Interviewer: What surface of the target does this nanobody cover?

Designer: The target is an ABM domain-containing protein from Bacteroidota, possibly a single domain of it. The nanobody covers a patch of helices, strands and loops, where hydrophobic side chains lie among polar and charged ones. All structures and binding outcomes here are computational estimates, and none has been measured.

Interviewer: The target sequence is: MKKNRLFQLQPFVLLCVLSLTFAGCSPQHNYAFKQFNAPSQEAVLSIQGYVIVNPKKIEDLKVKWNALVTEMSKKPGFIDSNLSKGIGKSKLVLAHSKWKDLATLRNAFADKKIIELEAKLPKKQFVHLFNFGSLNNYKKK

The starting nanobody is: EVQLVESGGGLVQAGESLRLSCAASGSVSNIDIAGWYRQPPGKQREGVAAILFDGRTEYAESVKGRFAISKANAKNTVYLQMNSLRPEDTAVYYCKVYVRYRNYWGQGTQVTVSS

The two are predicted to dock like this:
Amino acid sequence: MKKNRLFQLQPFVLLCVLSLTFAGCSPQHNYAFKQFNAPSQEAVLSIQGYVIVNPKKIEDLKVKWNALVTEMSKKPGFIDSNLSKGIGKSKLVLAHSKWKDLATLRNAFADKKIIELEAKLPKKQFVHLFNFGSLNNYKKK
Amino acid sequence: EVQLVESGGGLVQAGESLRLSCAASGSVSNIDIAGWYRQPPGKQREGVAAILFDGRTEYAESVKGRFAISKANAKNTVYLQMNSLRPEDTAVYYCKVYVRYRNYWGQGTQVTVSS
Repeated sequence: MKKNRLFQLQPFVLLCVLSLTFAGCSPQHNYAFKQFNAPSQEAVLSIQGYVIVNPKKIEDLKVKWNALVTEMSKKPGFIDSNLSKGIGKSKLVLAHSKWKDLATLRNAFADKKIIELEAKLPKKQFVHLFNFGSLNNYKKK
Repeated sequence: EVQLVESGGGLVQAGESLRLSCAASGSVSNIDIAGWYRQPPGKQREGVAAILFDGRTEYAESVKGRFAISKANAKNTVYLQMNSLRPEDTAVYYCKVYVRYRNYWGQGTQVTVSS
């Protein structure tokens, strides 16, 4: 996880590498920030990750997520949601919601009730947005 | 509905330090991601530092070891500690935050480092 401090580069190595390798490591290339500047996008999947160290808190998360989904489901553009626990001893929980487009997701999260309910959830480890099914969309018959 | 105000900029000599602050107000319950960007004279805005959802930090190579980003959640404030300043750090510095699927920008604060 920790990006290593071992690449504290010698001046010559930094000069040689600067033109080729470090362009993708700067904050200006952080894709999380680039996603949230995106214009209108269709078929948006939001994935949120939570790390739940105390397993008794998973039931609390389920209750709070369900309350949030109930309000999200009333908003235009909501499609569906899933809450999934990591396999085995993993402490990761993934929360999914699918929306018609990015605008409907953003509008839903401007609603005061939804903001209040989201604030009761644990701190997110990450949020990623995808165009769901954009590369492949297979369904078993 | 979220407003950002940067402060702490100014004129300093090379080798000195500054601390920038970015205070968020309005409908702010949490700052999910925060970052600092800068626009040097005559150049495009570039990323300087970011603090992510889980508290991990990222830096531009040109500022690693000299700059440090942090946030104080209780104050909805983001900081940039800038040490060992160089003339090439001269720029307008902007705060950017992510809150609930939207980005917000500050107005910018000028940092000028004389040789």

Numbering is sequential along each chain, with no antibody scheme. Each trial is compared with the parent, the best design so far. What happens with F53K/Y101R?

Designer: F53, in CDR2, lies along target residues K124 to V127 and hydrogen bonds to K123. Y101, in CDR3, touches target L105, F109, V127 and L129 and hydrogen bonds to S46, Q48 and R106. Predicted binding is weaker, with no reliable placement for the nanobody. Positive charges probably suit these largely hydrophobic contacts poorly, though either mutation could be responsible.

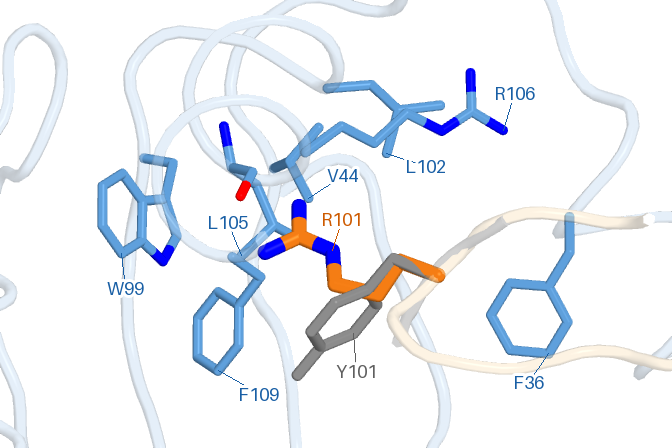
Y101R overlaid on the parent's pose near target L105, R106 and F109, with the old side chain gray, the new one orange and target residues blue. These views use one predicted model apiece and draw its polar contacts as dashes; the description keeps to bonds found in a majority of the models.

Interviewer: And A34G/R100D?

Designer: A34, in CDR1, grazes target F33, and R100, in CDR3, rests against target I115. The pair underperforms in silico, and its binding mode is uncertain. Glycine may loosen the loop, or aspartate may be repelled by nearby target E118.

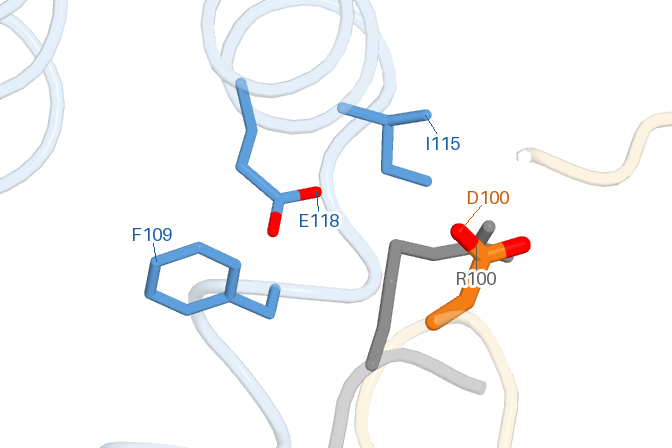
R100D overlaid on the parent's pose, with target F109, I115 and E118.

Interviewer: What does E58N do?

Designer: E58, in CDR2, hydrogen bonds to target N30. Predicted affinity is about the same, so the parent stays. Asparagine instead touches target S26 and P27, perhaps an even trade.

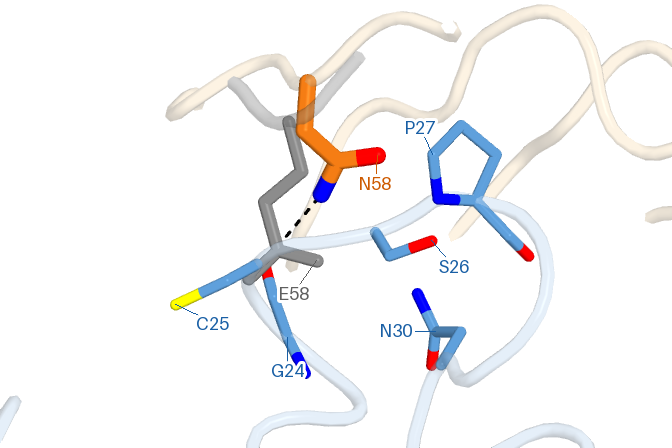
E58N beside target S26, P27 and N30.

Interviewer: How about R56W?

Designer: R56, also in CDR2, has no consistent contact with the target. The variant is a poorer predicted binder, without a dependable pose. The contacts don't explain why.

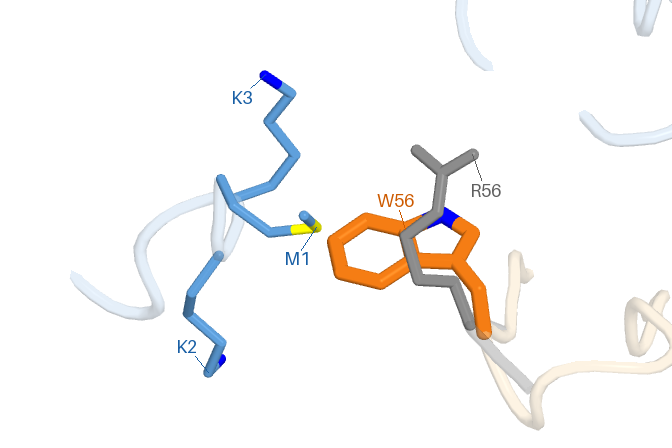
R56W overlaid on the parent's pose, with target M1, K2 and K3.

Interviewer: What about E58H?

Designer: This replaces the same glutamate that bonds to target N30. Predicted binding is essentially unchanged, and the parent is retained. The pose shifts and histidine finds no lasting partner, so the glutamate's bond appears dispensable.

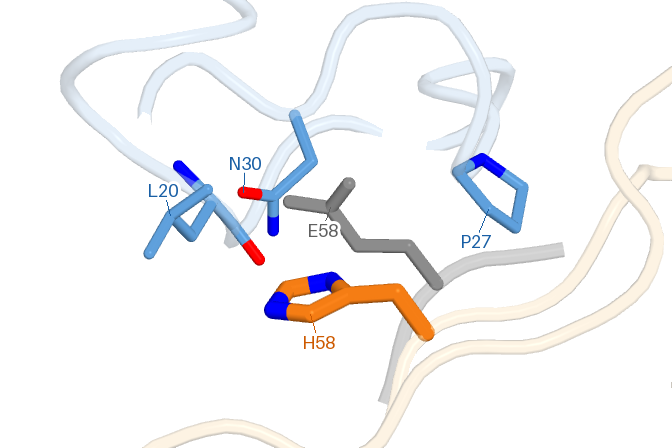
E58H with target L20, P27 and N30.

Interviewer: What comes of A50V/L52H?

Designer: Both sit in CDR2, where A50 brushes target P27 and F33, and L52 brushes target N30. The pair outperforms in silico and becomes the parent. V50 nestles against all three, and H52 hydrogen bonds to N30. The nanobody's framework Y37 also gains a bond to the backbone of target P27, although its D32 now sits near the like-charged target E118. Better filling and polar pairing probably help, but their shares can't be separated.

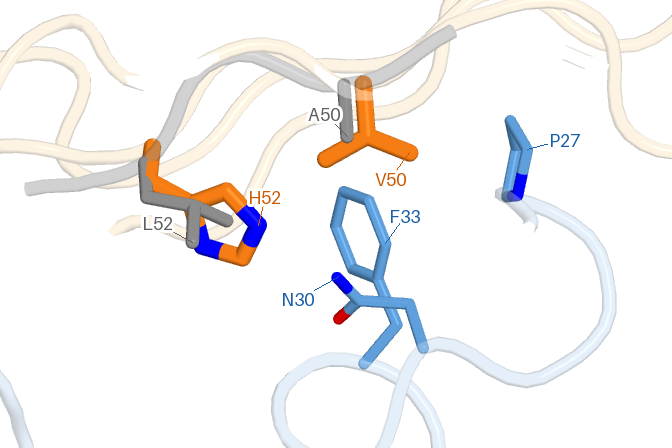
A50V/L52H with target P27, N30 and F33.

Interviewer: And I33V?

Designer: The nanobody's I33, in CDR1, leans on the target's F33. Predicted affinity is higher, so V33 is carried forward. Valine keeps that contact, while nanobody Y101 gains one with target F36 and nanobody N103 loses its hydrogen bond to target N37. The smaller side chain may let the surfaces settle closer.

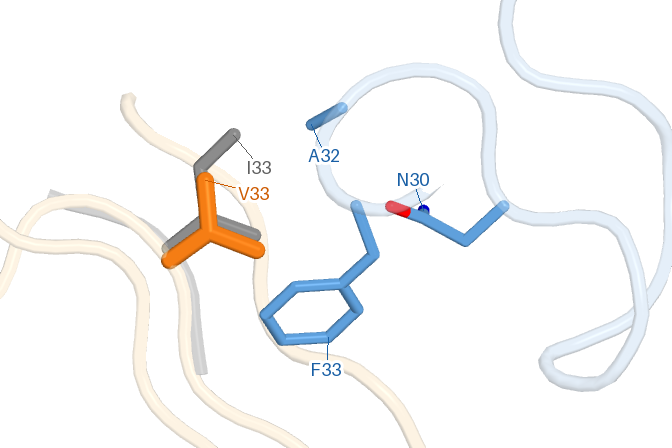
I33V with target N30, A32 and F33.

Interviewer: How does S29V fare?

Designer: S29, in CDR1, only skims target I115, E118 and A119. The variant performs much like the parent in silico and isn't kept. Valine still just skims I115 and A119, probably burying too little surface to matter.

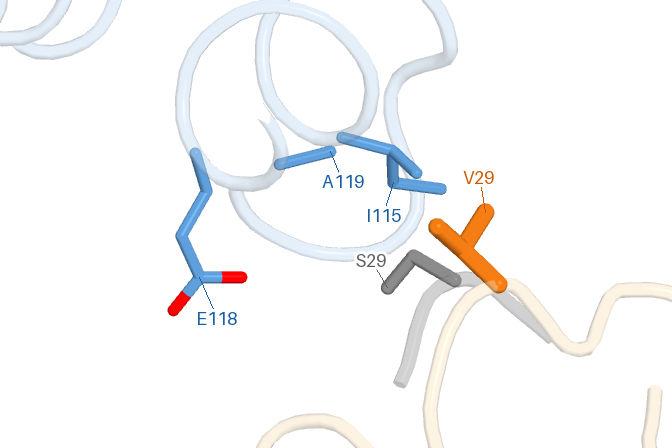
S29V with target I115, E118 and A119.

Interviewer: And S29V/Y98F/R100N?

Designer: Besides those light S29 contacts, Y98 in CDR3 lies against target F33 and F36. R100 now touches target F109 and I115 and bonds to the F109 backbone. The combination is predicted to strengthen binding and becomes the parent. V29 sits firmly against I115 and A119, F98 keeps both aromatic contacts, and N100 touches just I115. Nanobody N103 regains its bond to target N37. Since S29V alone made little difference, the other mutations probably contribute, perhaps by letting the loops seat more snugly.

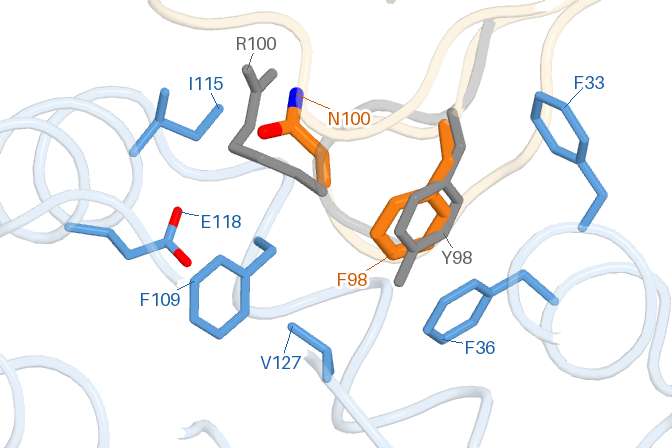
Y98F/R100N with target F33, F36, F109 and I115.

Interviewer: What happens with V50E/N100I?

Designer: V50 sits against target P27, N30 and F33, and N100 against target I115. Predicted binding is far weaker, and the complex can't be modelled with confidence. Burying glutamate beside proline and phenylalanine is a plausible cause, though isoleucine may contribute.

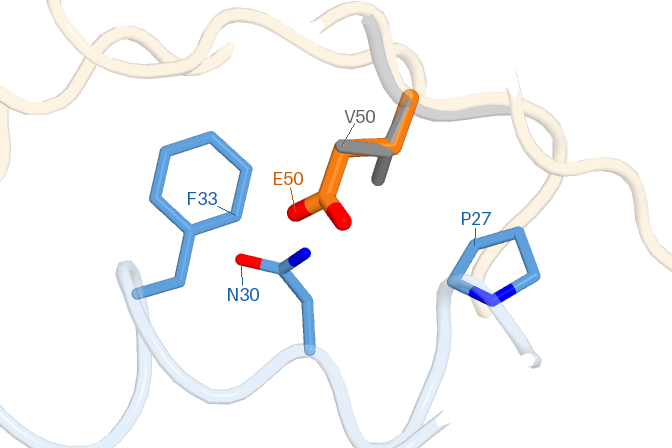
V50E overlaid on the parent's pose, with target P27, N30 and F33.

Interviewer: What about Y101R alone?

Designer: Y101 contacts target F36, L105, F109 and L129, hydrogen bonds to S46 and Q48, and bonds through its backbone to R106. The mutation is predicted to weaken binding greatly, leaving no trustworthy pose. Tyrosine offers a ring for the hydrophobic residues and a hydroxyl for the polar ones. Arginine probably can't match that, and would bring positive charge near R106.

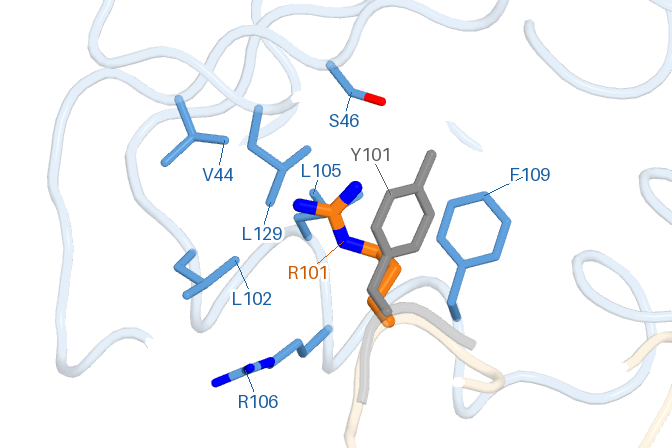
Y101R overlaid on the parent's pose, with target S46, L105, R106, F109 and L129.

Interviewer: And F53Y?

Designer: F53 lies along target K124, Q125, F126 and V127. Predicted affinity is much lower, with no settled binding mode. Only a hydroxyl is added, which suggests the site lacks room or a partner for it.

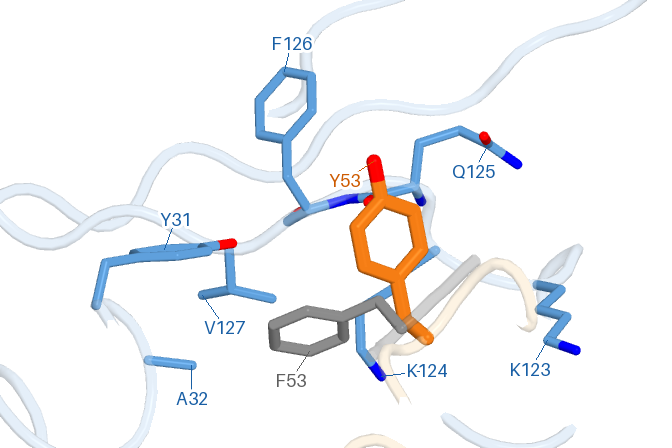
F53Y overlaid on the parent's pose, with target K124 to V127.

Interviewer: How about F53I?

Designer: The ring lying on that same target stretch gives way to a branched chain. This is a poorer predicted binder, though the drop is smaller than with tyrosine. Isoleucine keeps contact with K124 to V127, and nanobody E58 picks up target G24. Hydrophobicity seems enough to hold the pose, while a flat ring probably fits better.

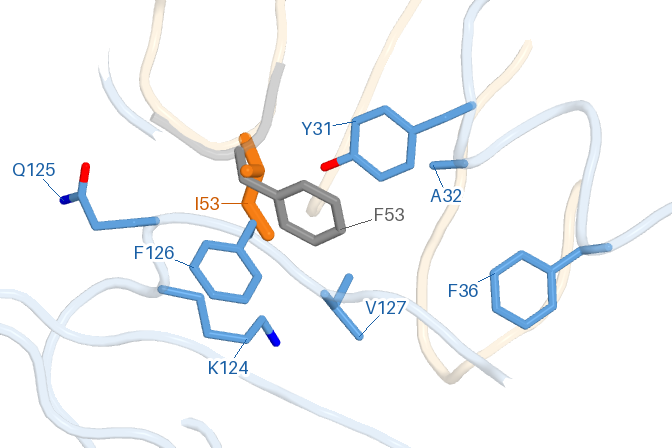
F53I with target K124, Q125, F126 and V127.

Interviewer: What does F53T/N103M do?

Designer: Along with the F53 ring, it replaces N103 in CDR3, which touches target F33 and F36 and hydrogen bonds to N37 and the F33 backbone. It underperforms badly in silico, and its placement is unresolved. Threonine is small and polar, and methionine lacks asparagine's hydrogen-bonding amide, so either could be at fault.

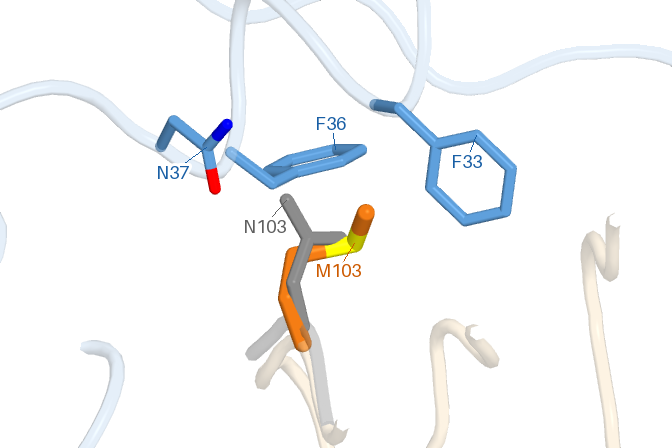
N103M overlaid on the parent's pose, with target F33, F36 and N37.

Interviewer: And K96I/Y101F?

Designer: K96, in CDR3, rests on target F33, while Y101 has its hydrophobic contacts and its bonds to target S46 and Q48. Predicted binding is much weaker, and no credible pose emerges. Phenylalanine lacks the hydroxyl for those bonds, a likely cost, but K96I prevents a clean attribution.

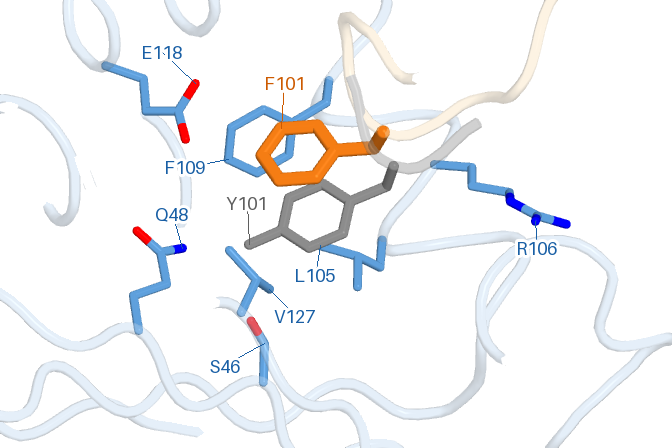
Y101F overlaid on the parent's pose, with target S46, Q48, L105 and F109.

Interviewer: What about A34V/N103Y?

Designer: A34 just reaches target F33, and N103 bonds to that residue's backbone and to target N37. This is a far poorer predicted binder, with an uncertain orientation. Both replacements are larger and may crowd F33, and the amide is again lost.

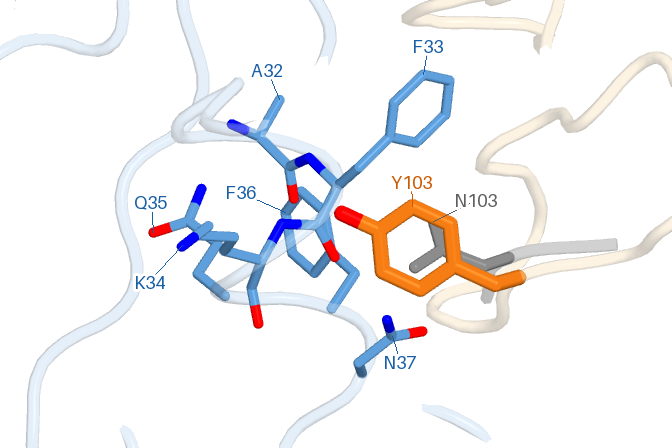
N103Y overlaid on the parent's pose, with target F33, F36 and N37.

Interviewer: How does V33Y/A34Q/V50S fare?

Designer: V33 and V50 both press on target F33, A34 grazes it, and V50 also meets target P27 and N30. Predicted affinity is far lower, and the nanobody has no convincing position. Tyrosine and glutamine may overfill the space while serine gives up hydrophobic contact, but the three effects are entangled.

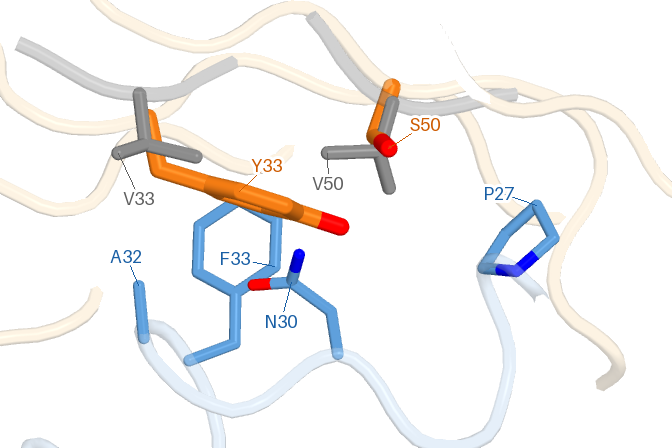
V33Y/V50S overlaid on the parent's pose, with target P27, N30, A32 and F33.

Interviewer: And G35H?

Designer: G35, in CDR1, makes only glancing contact with target F33. The mutation is predicted to weaken binding sharply, and the pose becomes unreliable. There is probably no room for a ring where glycine had no side chain.

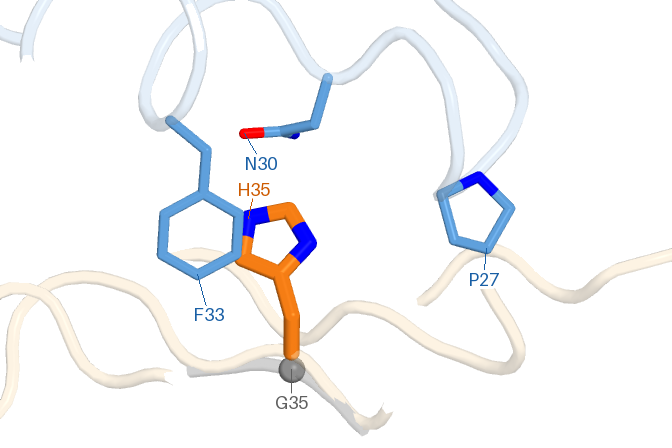
G35H overlaid on the parent's pose, with target P27, N30 and F33.

Interviewer: Which design comes out best overall?

Designer: The one carrying S29V/I33V/A50V/L52H/Y98F/R100N. It is a far better predicted binder than the start, although confidence in its modelled interface is only moderate.

Its sequence is: EVQLVESGGGLVQAGESLRLSCAASGSVVNIDVAGWYRQPPGKQREGVAVIHFDGRTEYAESVKGRFAISKANAKNTVYLQMNSLRPEDTAVYYCKVFVNYRNYWGQGTQVTVSS

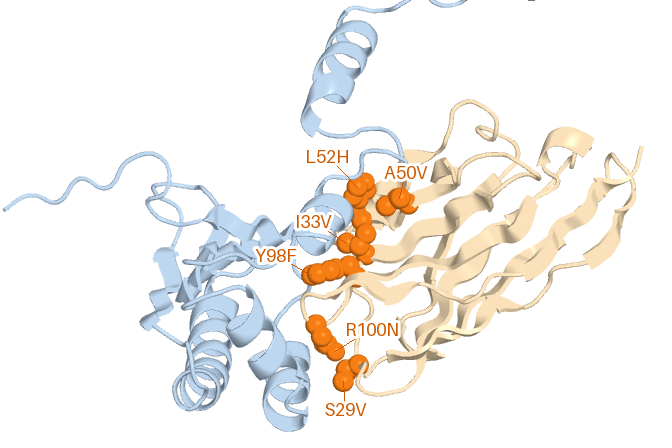
The whole final complex, with the target pale blue, the nanobody pale orange and the side chains that differ from the start as orange spheres.

Interviewer: So what does this target want from a binder?

Designer: The predictions favor a close, mostly hydrophobic fit around target F33 and F36. The nanobody supplies it with valines at 33 and 50, a ring at 98, and little bulk at 34 and 35. They also favor two aromatic anchors: phenylalanine at 53 along target K124 to V127, and tyrosine at 101, reaching target L105, F109 and L129 while bonding to S46 and Q48.

Polar side chains appear useful where they find partners, as nanobody H52 does with target N30, and N103 with target N37 and the F33 backbone. Nanobody V29 and N100 cover target I115, though these preferences, like those at 50, 52, 98 and 103, come from combined mutations. Position 58 tolerates both replacements tried.

The predictions argue against arginine at 101, tyrosine or isoleucine at 53, histidine at 35 and, for unclear reasons, tryptophan at 56. More tentatively, they disfavor burying charge or adding large side chains around target F33.